User: The target is a DUF2442 domain-containing protein from Spirosoma.

Target sequence: MRFLTNIKPISNHRLVCTFDNGVEKIADITQYLGAEAFKPLRDLDEFNKVQNKEYYVEWLDGEVDLSADTLWHIGVVLQNV

Starting minibinder: SLREELRELIGRLGPEERREMLEIIDEVLRAVREGRIRTVDEAEKAHEKLDIQFLNGSPTFRAALRVFFMIVKEIVASQ

Folding the sequences together gives this model.
Amino acid sequence: MRFLTNIKPISNHRLVCTFDNGVEKIADITQYLGAEAFKPLRDLDEFNKVQNKEYYVEWLDGEVDLSADTLWHIGVVLQNV
Amino acid sequence: SLREELRELIGRLGPEERREMLEIIDEVLRAVREGRIRTVDEAEKAHEKLDIQFLNGSPTFRAALRVFFMIVKEIVASQ
């Protein structure tokens, strides 16, 4: 069961997600910005206000969210180069 | 408990989303029974698909989906 121990917004609508097993992934959220509920997040100031709720992240006081499971599966493992 | 929380969330859904959630619950539990969802990772992948399918669902519906899949992961982990 995966949950987020840390979430950090970075440039270009991406999230650095740290999971309970220590794995870090970068999740690109741009693919969801066409959904009506997600359109306010096109503003990076709003995107950057993401809140970690462990099993999900949220924006806009809970009106917009993505599950940790979604972030796990869409995320790309952070490569240590 | 997770089952009490799920019941409360389902009770807050409008009739259309409640019917949808109950259909999801039935289909996913059938998949578990039939061996199509066997592991925590398979349950997480199923949750991801539904989370994306219902991106515009109400916050209550999405919360119910999250709680339901916490229960599913508990079930498959105990097998």
């Amino acid at each position: 069961m995966r949950f987020l121990t840390n979430i950090k917004p970075i440039s270009n609508h991406r999230l650095v997600c740290t999971f309970d097993n220590g794995v870090e992934k970068i999740a690109d959220i741009t693919q969801y910005l066409g959904a009506e509920a997600f359109k306010p997040l096109r503003d990076l100031d709003e995107f950057n206000k993401v809140q970690n709720k462990e099993y999900y992240v949220e924006w806009l006081d809970g009106e917009v969210d993505l599950s940790a499971d979604t972030l796990w599966h869409i995320g790309v493992v952070l490569q240590n180069v | 408990s997770l089952r009490e929380e799920l019941r409360e969330l389902i009770g807050r859904l409008g009739p259309e989303e409640r019917r949808e959630m109950l259909e999801i619950i039935d289909e996913v539990l059938r998949a578990v029974r039939e061996g199509r969802i066997r592991t925590v990772d398979e349950a997480e992948k199923a949750h991801e698909k539904l989370d994306i399918q219902f991106l515009n669902g109400s916050p209550t519906f999405r919360a119910a989906l999250r709680v339901f899949f916490m229960i599913v992961k508990e079930i498959v982990a105990s097998q």

Advisor: Every structure and every change in binding described here is a prediction, not a measurement.

User: What does the swap R62P do to the binder?

Advisor: It makes binding far less likely, by the model. In the starting design, Arg62 on the binder's helix 4 rests against the target's Asp65, forming a salt bridge with its side chain and a hydrogen bond to its backbone. Proline can supply neither bond and tends to disrupt helices, which may be why the mutant has no reliable placement on the target. The starting sequence remains the working design.

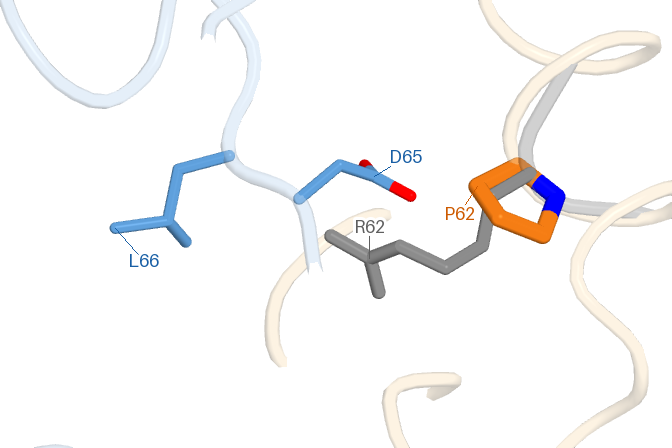
R62P laid onto the earlier design's pose, with the old side chain in gray, the new one in orange and the target's Asp65 and Leu66 in blue. The close-ups each come from a single predicted structure, whose polar contacts are dashed; the discussion ignores those that don't recur across predictions.

User: And tyrosine at that position, R62Y?

Advisor: This mutant is also predicted to be far less likely to bind. Tyrosine sits in a helix more readily than proline and can donate a hydrogen bond, but it has no positive charge to pair with the target's Asp65. No convincing complex emerges, so Arg62 stays.

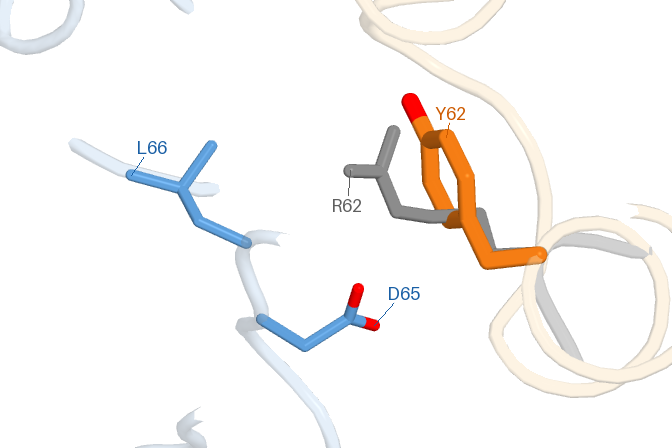
R62Y overlaid on the earlier pose, beside the target's Asp65 and Leu66.

User: How does R62H fare?

Advisor: By the model, it is much less likely to bind than the working design, and its position on the target is uncertain. Histidine is shorter than arginine and mostly uncharged at neutral pH. Together, these swaps suggest that the target's Asp65 calls for both reach and positive charge. The binder keeps Arg62.

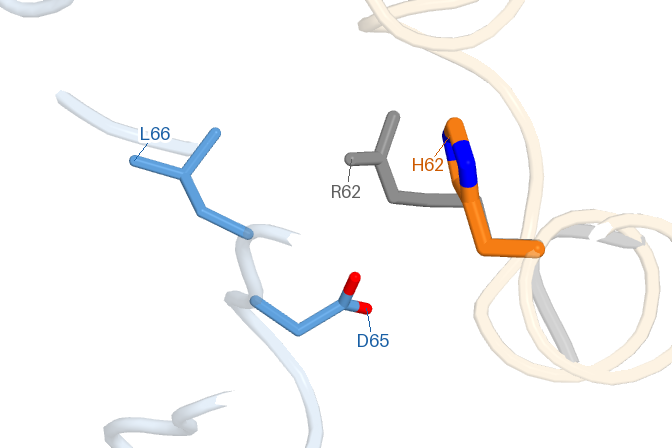
R62H superimposed on the earlier pose, with the target's Asp65 and Leu66.

User: What about K45R and Q53K together?

Advisor: The double mutant is far more likely to bind, according to the model, and becomes the working design. Both positions lie on the binder's helix 3. Arg45 leans on the target's His73 just as Lys45 does, while neither glutamine nor lysine at 53 makes a lasting contact with the target. Nearby, the binder's Glu44 trades a hydrogen bond to the backbone of the target's Arg2 for a salt bridge with that residue.

The extra positive charge from Lys53 may suit this acidic site, but the contacts do not clearly explain so large a gain, and neither swap can be credited alone.

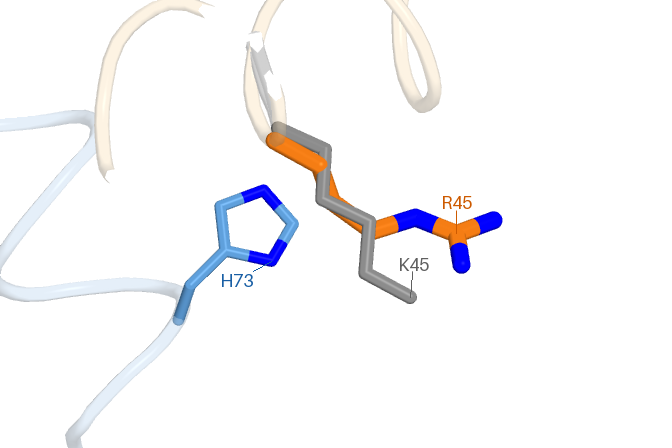
K45R next to the target's His73.

User: What happens with D51E?

Advisor: The model finds it about as likely to bind as the working design. Asp51, on helix 3, hydrogen bonds to the backbone and side chain of the target's Ser67 and to its Thr70, despite lying near the like charge of the target's Asp65. Glutamate preserves all of this and adds packing against the target's Leu66 and Ser67.

Elsewhere, the binder's Glu44 gains a hydrogen bond to the target's His73, and Arg62 moves its backbone hydrogen bond from the target's Asp65 to Glu63. The longer acid seems to fit without any net benefit, so Asp51 is retained.

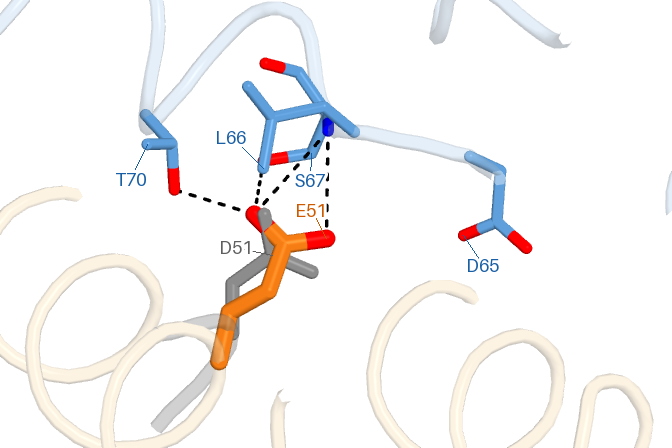
D51E among the target's Asp65, Leu66, Ser67 and Thr70.

User: And N56E?

Advisor: Binding becomes far less likely in the prediction. Asn56, in the loop between the binder's helices 3 and 4, hydrogen bonds to the backbone of the target's Glu36 and Ala37. With glutamate, the model cannot settle on a bound arrangement. Plausibly, the loop misses the amide's hydrogen bond donor, and the new charge is unwelcome near Glu36. The swap is dropped.

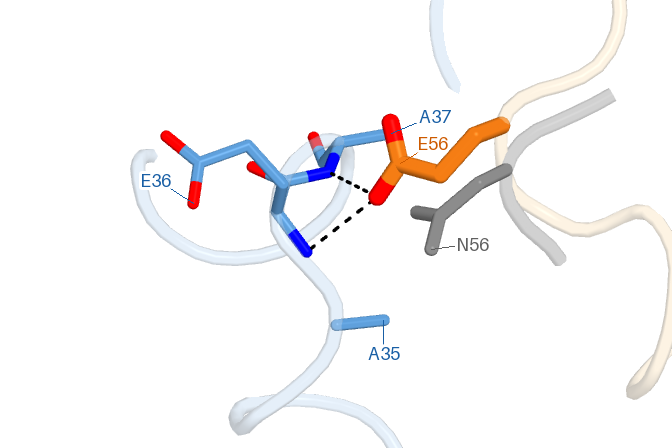
N56E with the target's Ala35, Glu36 and Ala37.

User: What does D51Q do?

Advisor: It leaves the binder far less likely to bind, by the model. Gln51 keeps the hydrogen bonds to the target's Ser67 and Thr70, packs against Leu66 and Ser67, and removes the like charge near Asp65. The binder's Arg62 again shifts its backbone hydrogen bond to the target's Glu63, but that also happens with D51E at no apparent cost.

The contacts therefore do not explain the loss. The contrast with glutamate suggests that the negative charge itself matters here, and Asp51 stays.

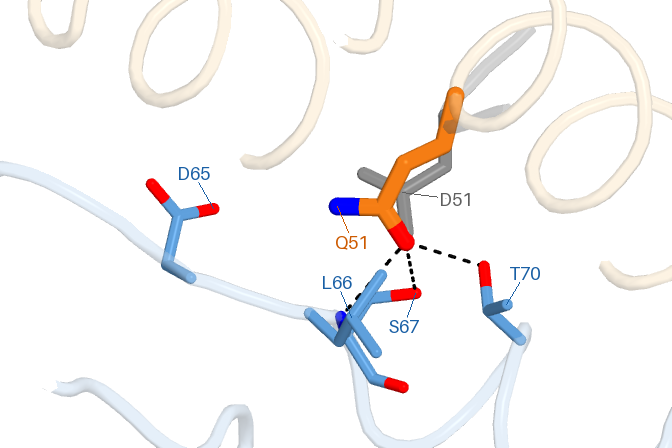
D51Q alongside the target's Asp65, Leu66, Ser67 and Thr70.

User: How about K73H on the binder?

Advisor: This mutant is more likely to bind, by the model. Lys73, on helix 4, touches the target's Met1 and forms a salt bridge with its Asp69. Histidine gives up the salt bridge, but stays against Met1 and adds a hydrogen bond to its backbone. A compact polar ring may suit the target's N-terminus better than a flexible lysine, whose salt bridge is evidently dispensable. K73H joins K45R and Q53K in the working design.

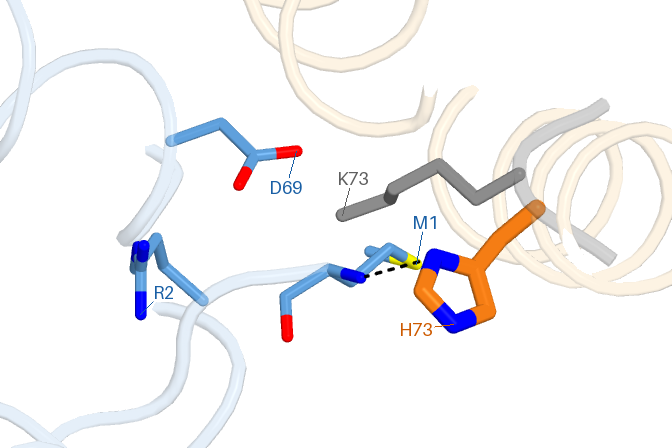
K73H near the target's Met1, Arg2 and Asp69.

User: What comes of combining R62N and H73M?

Advisor: The pair is predicted to make binding far less likely, and no dependable complex forms. Asparagine is short and neutral, so it cannot reproduce Arg62's salt bridge to the target's Asp65. Methionine cannot replace the hydrogen bond from the binder's His73 to the backbone of the target's Met1. The earlier swaps make position 62 a suspect, but this mutant does not separate the two effects. Neither swap is kept.

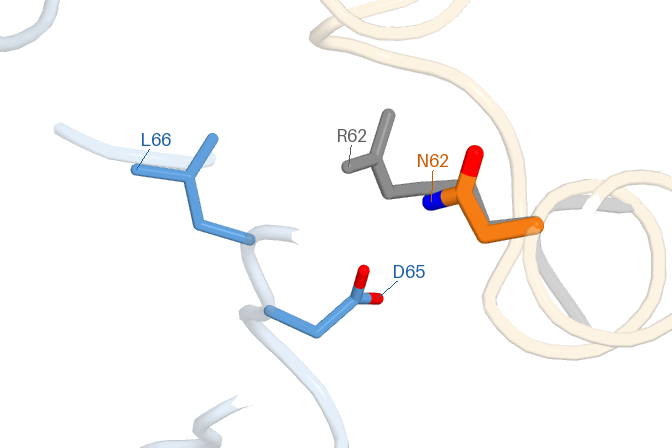
R62N laid onto the earlier pose, by the target's Asp65 and Leu66.

User: What is the effect of E44Y?

Advisor: The model rates it less likely to bind. Glu44, on helix 3, forms a salt bridge with the target's Arg2 while sitting against the similarly charged Asp69. Tyrosine removes both charge interactions and lies against the target's Met1, Arg2 and Asp69. The binder's Asp41 now pairs with Arg2, and its Glu48 touches Asp69.

However, the binder's His73 loses both its hydrogen bond and its packing with Met1. The bulky ring may disturb this corner more than the new contacts can repay, so Glu44 remains.

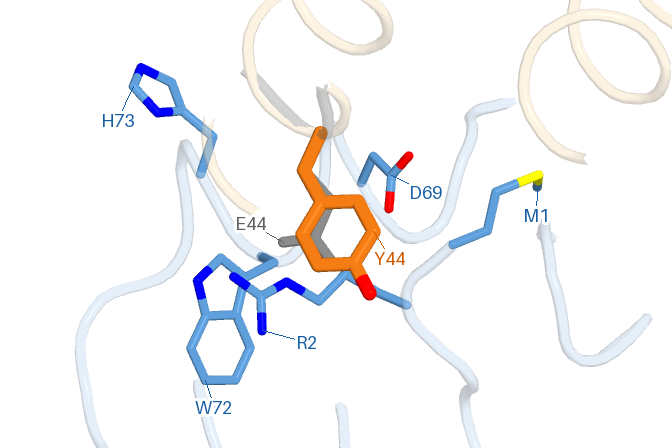
E44Y with the target's Met1, Arg2, Asp69, Trp72 and His73.

User: And D51P?

Advisor: It is far less likely to bind, in the model's estimate, with no trustworthy placement on the target. Proline has no polar side chain to take over the hydrogen bonds to the target's Ser67 and Thr70, and it may also kink helix 3. This fits a preference for an acid at 51, and the working design is unchanged.

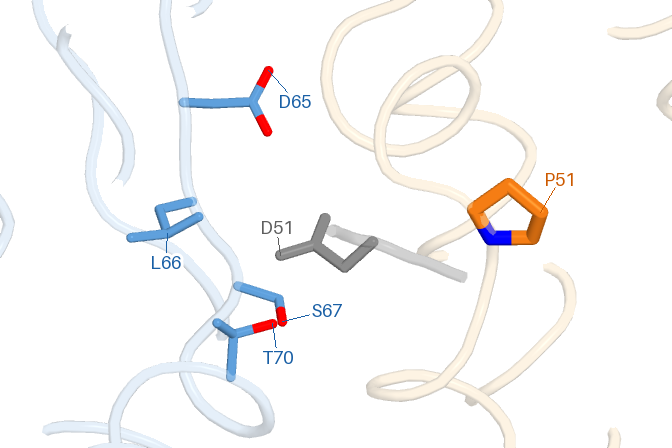
D51P overlaid on the earlier pose, with the target's Asp65, Leu66, Ser67 and Thr70.

User: How does L55F compare?

Advisor: Predicted binding is much less likely. Leu55, in the binder's loop, nestles among the target's Tyr32, Ala35 and Phe38, whereas the mutant finds no well-defined bound position. Phenylalanine is also hydrophobic, so the probable trouble is shape: its larger, rigid ring may not fit the space that holds leucine. Leu55 stays.

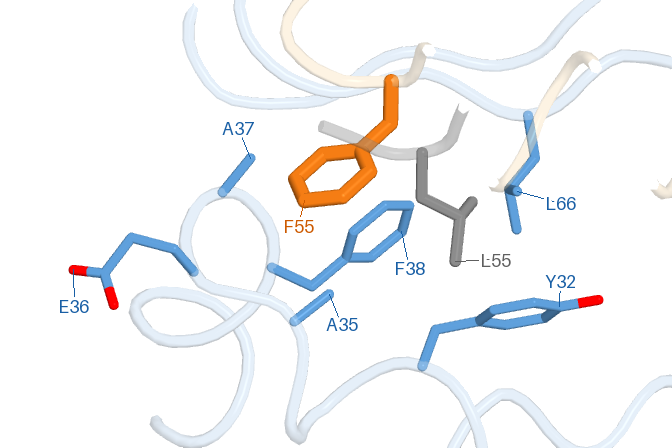
L55F amid target residues including Tyr32, Ala35, Phe38 and Leu66.

User: What about I52E?

Advisor: By the model, this swap makes the binder far less likely to bind. Ile52, on helix 3, presses against the target's Tyr32 and Thr70. Glutamate holds no stable contact there, the binder shifts on the target, and its Asp51 stops packing against the target's Ser67. Burying a charge in place of a hydrophobic side chain is probably too costly, and the swap is not carried forward.

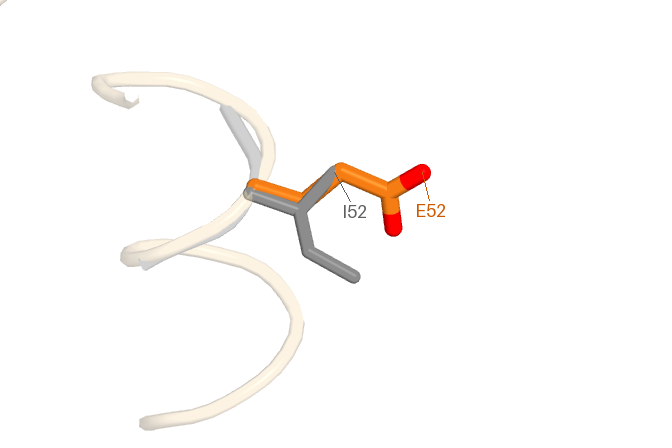
I52E, with the old binder laid onto the new pose.

User: What does N56A give?

Advisor: A mutant that the model considers far less likely to bind. Alanine's methyl group cannot hydrogen bond to the backbone of the target's Glu36 and Ala37, and the binder's neighboring Leu55 loses touch with the target's Ala35. Since glutamate fares badly too, the amide seems to pin this loop against the target. The working design keeps Asn56.

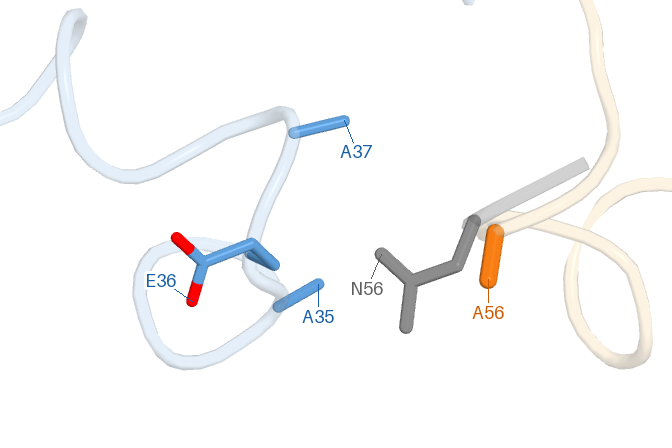
N56A beside the target's Ala35, Glu36 and Ala37.

User: And I52V?

Advisor: The predicted likelihood of binding is essentially unchanged. Valine, one carbon smaller, still meets the target's Tyr32 but no longer reaches Thr70. Set against I52E, this suggests that hydrophobic contact with Tyr32 is the more important part of the job. With nothing gained, Ile52 remains.

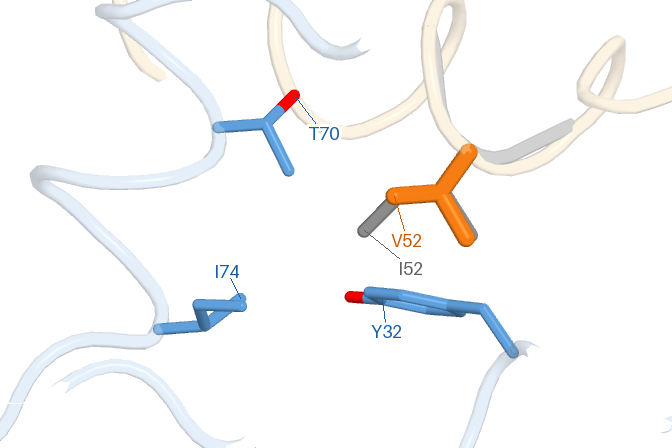
I52V with the target's Tyr32, Thr70 and Ile74.

User: How does E48M turn out?

Advisor: It is more likely to bind, by the model, and enters the working design. Met48, on helix 3, lies against the target's Thr70 and His73, as Glu48 does. The binder's Glu44 gains packing and a hydrogen bond with the target's His73, while Asp51 loses its packing against the target's Ser67 but keeps its hydrogen bonds. Glutamate at 48 has no salt bridge to the target, so a flexible, nonpolar side chain may cover the same surface at a lower cost of shedding water.

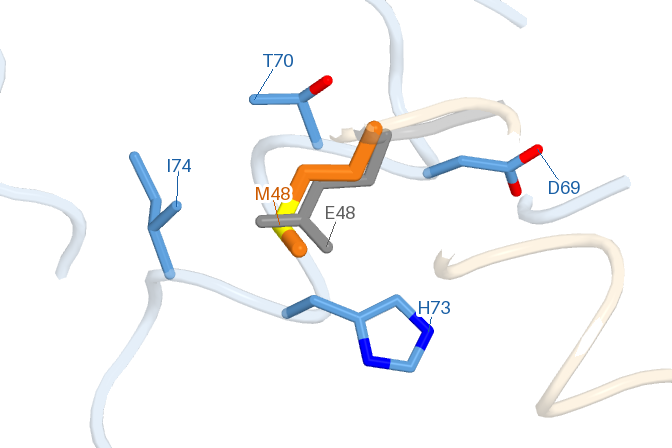
E48M near the target's Asp69, Thr70, His73 and Ile74.

User: Which design comes out best overall?

Advisor: The one carrying K45R, E48M, Q53K and K73H. By the model, it is far more likely to bind than the starting design, and its interface is predicted with confidence.

Final sequence: SLREELRELIGRLGPEERREMLEIIDEVLRAVREGRIRTVDEAERAHMKLDIKFLNGSPTFRAALRVFFMIVHEIVASQ

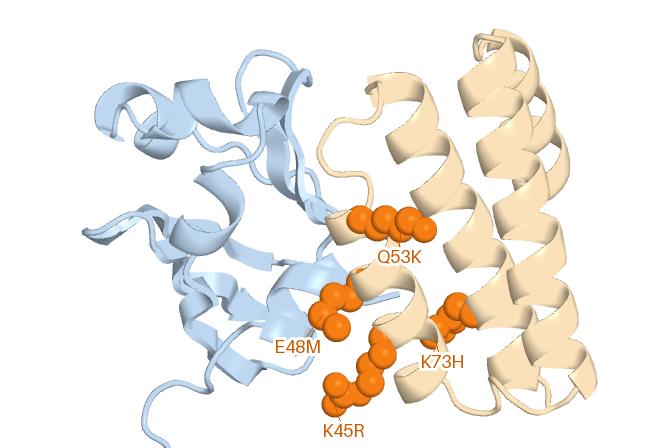
The whole final complex, with the target in pale blue, the binder in pale orange and the side chains that differ from the start as orange spheres.

User: So what does this target want from a binder?

Advisor: The predictions favor polar anchors around a closely fitted hydrophobic patch. The binder's anchors are arginine at 62 for the target's Asp65, aspartate or glutamate at 51 for its Ser67 and Thr70, and asparagine at 56 for the backbone of its Glu36 and Ala37. The patch uses leucine at 55 against the target's Tyr32, Ala35 and Phe38, with isoleucine or valine at 52. The binder's Arg66 also pairs with Asp65, though no swap tests it.

Around these, the model prefers methionine to glutamate at binder position 48, histidine to lysine at 73, and glutamate to tyrosine at 44. Arg45 and Lys53 are supported only as a pair. The predictions argue against replacing Arg62 or Asn56, removing the acid at 51, putting an acid at 52, enlarging Leu55 to phenylalanine, or placing proline at the helical anchors.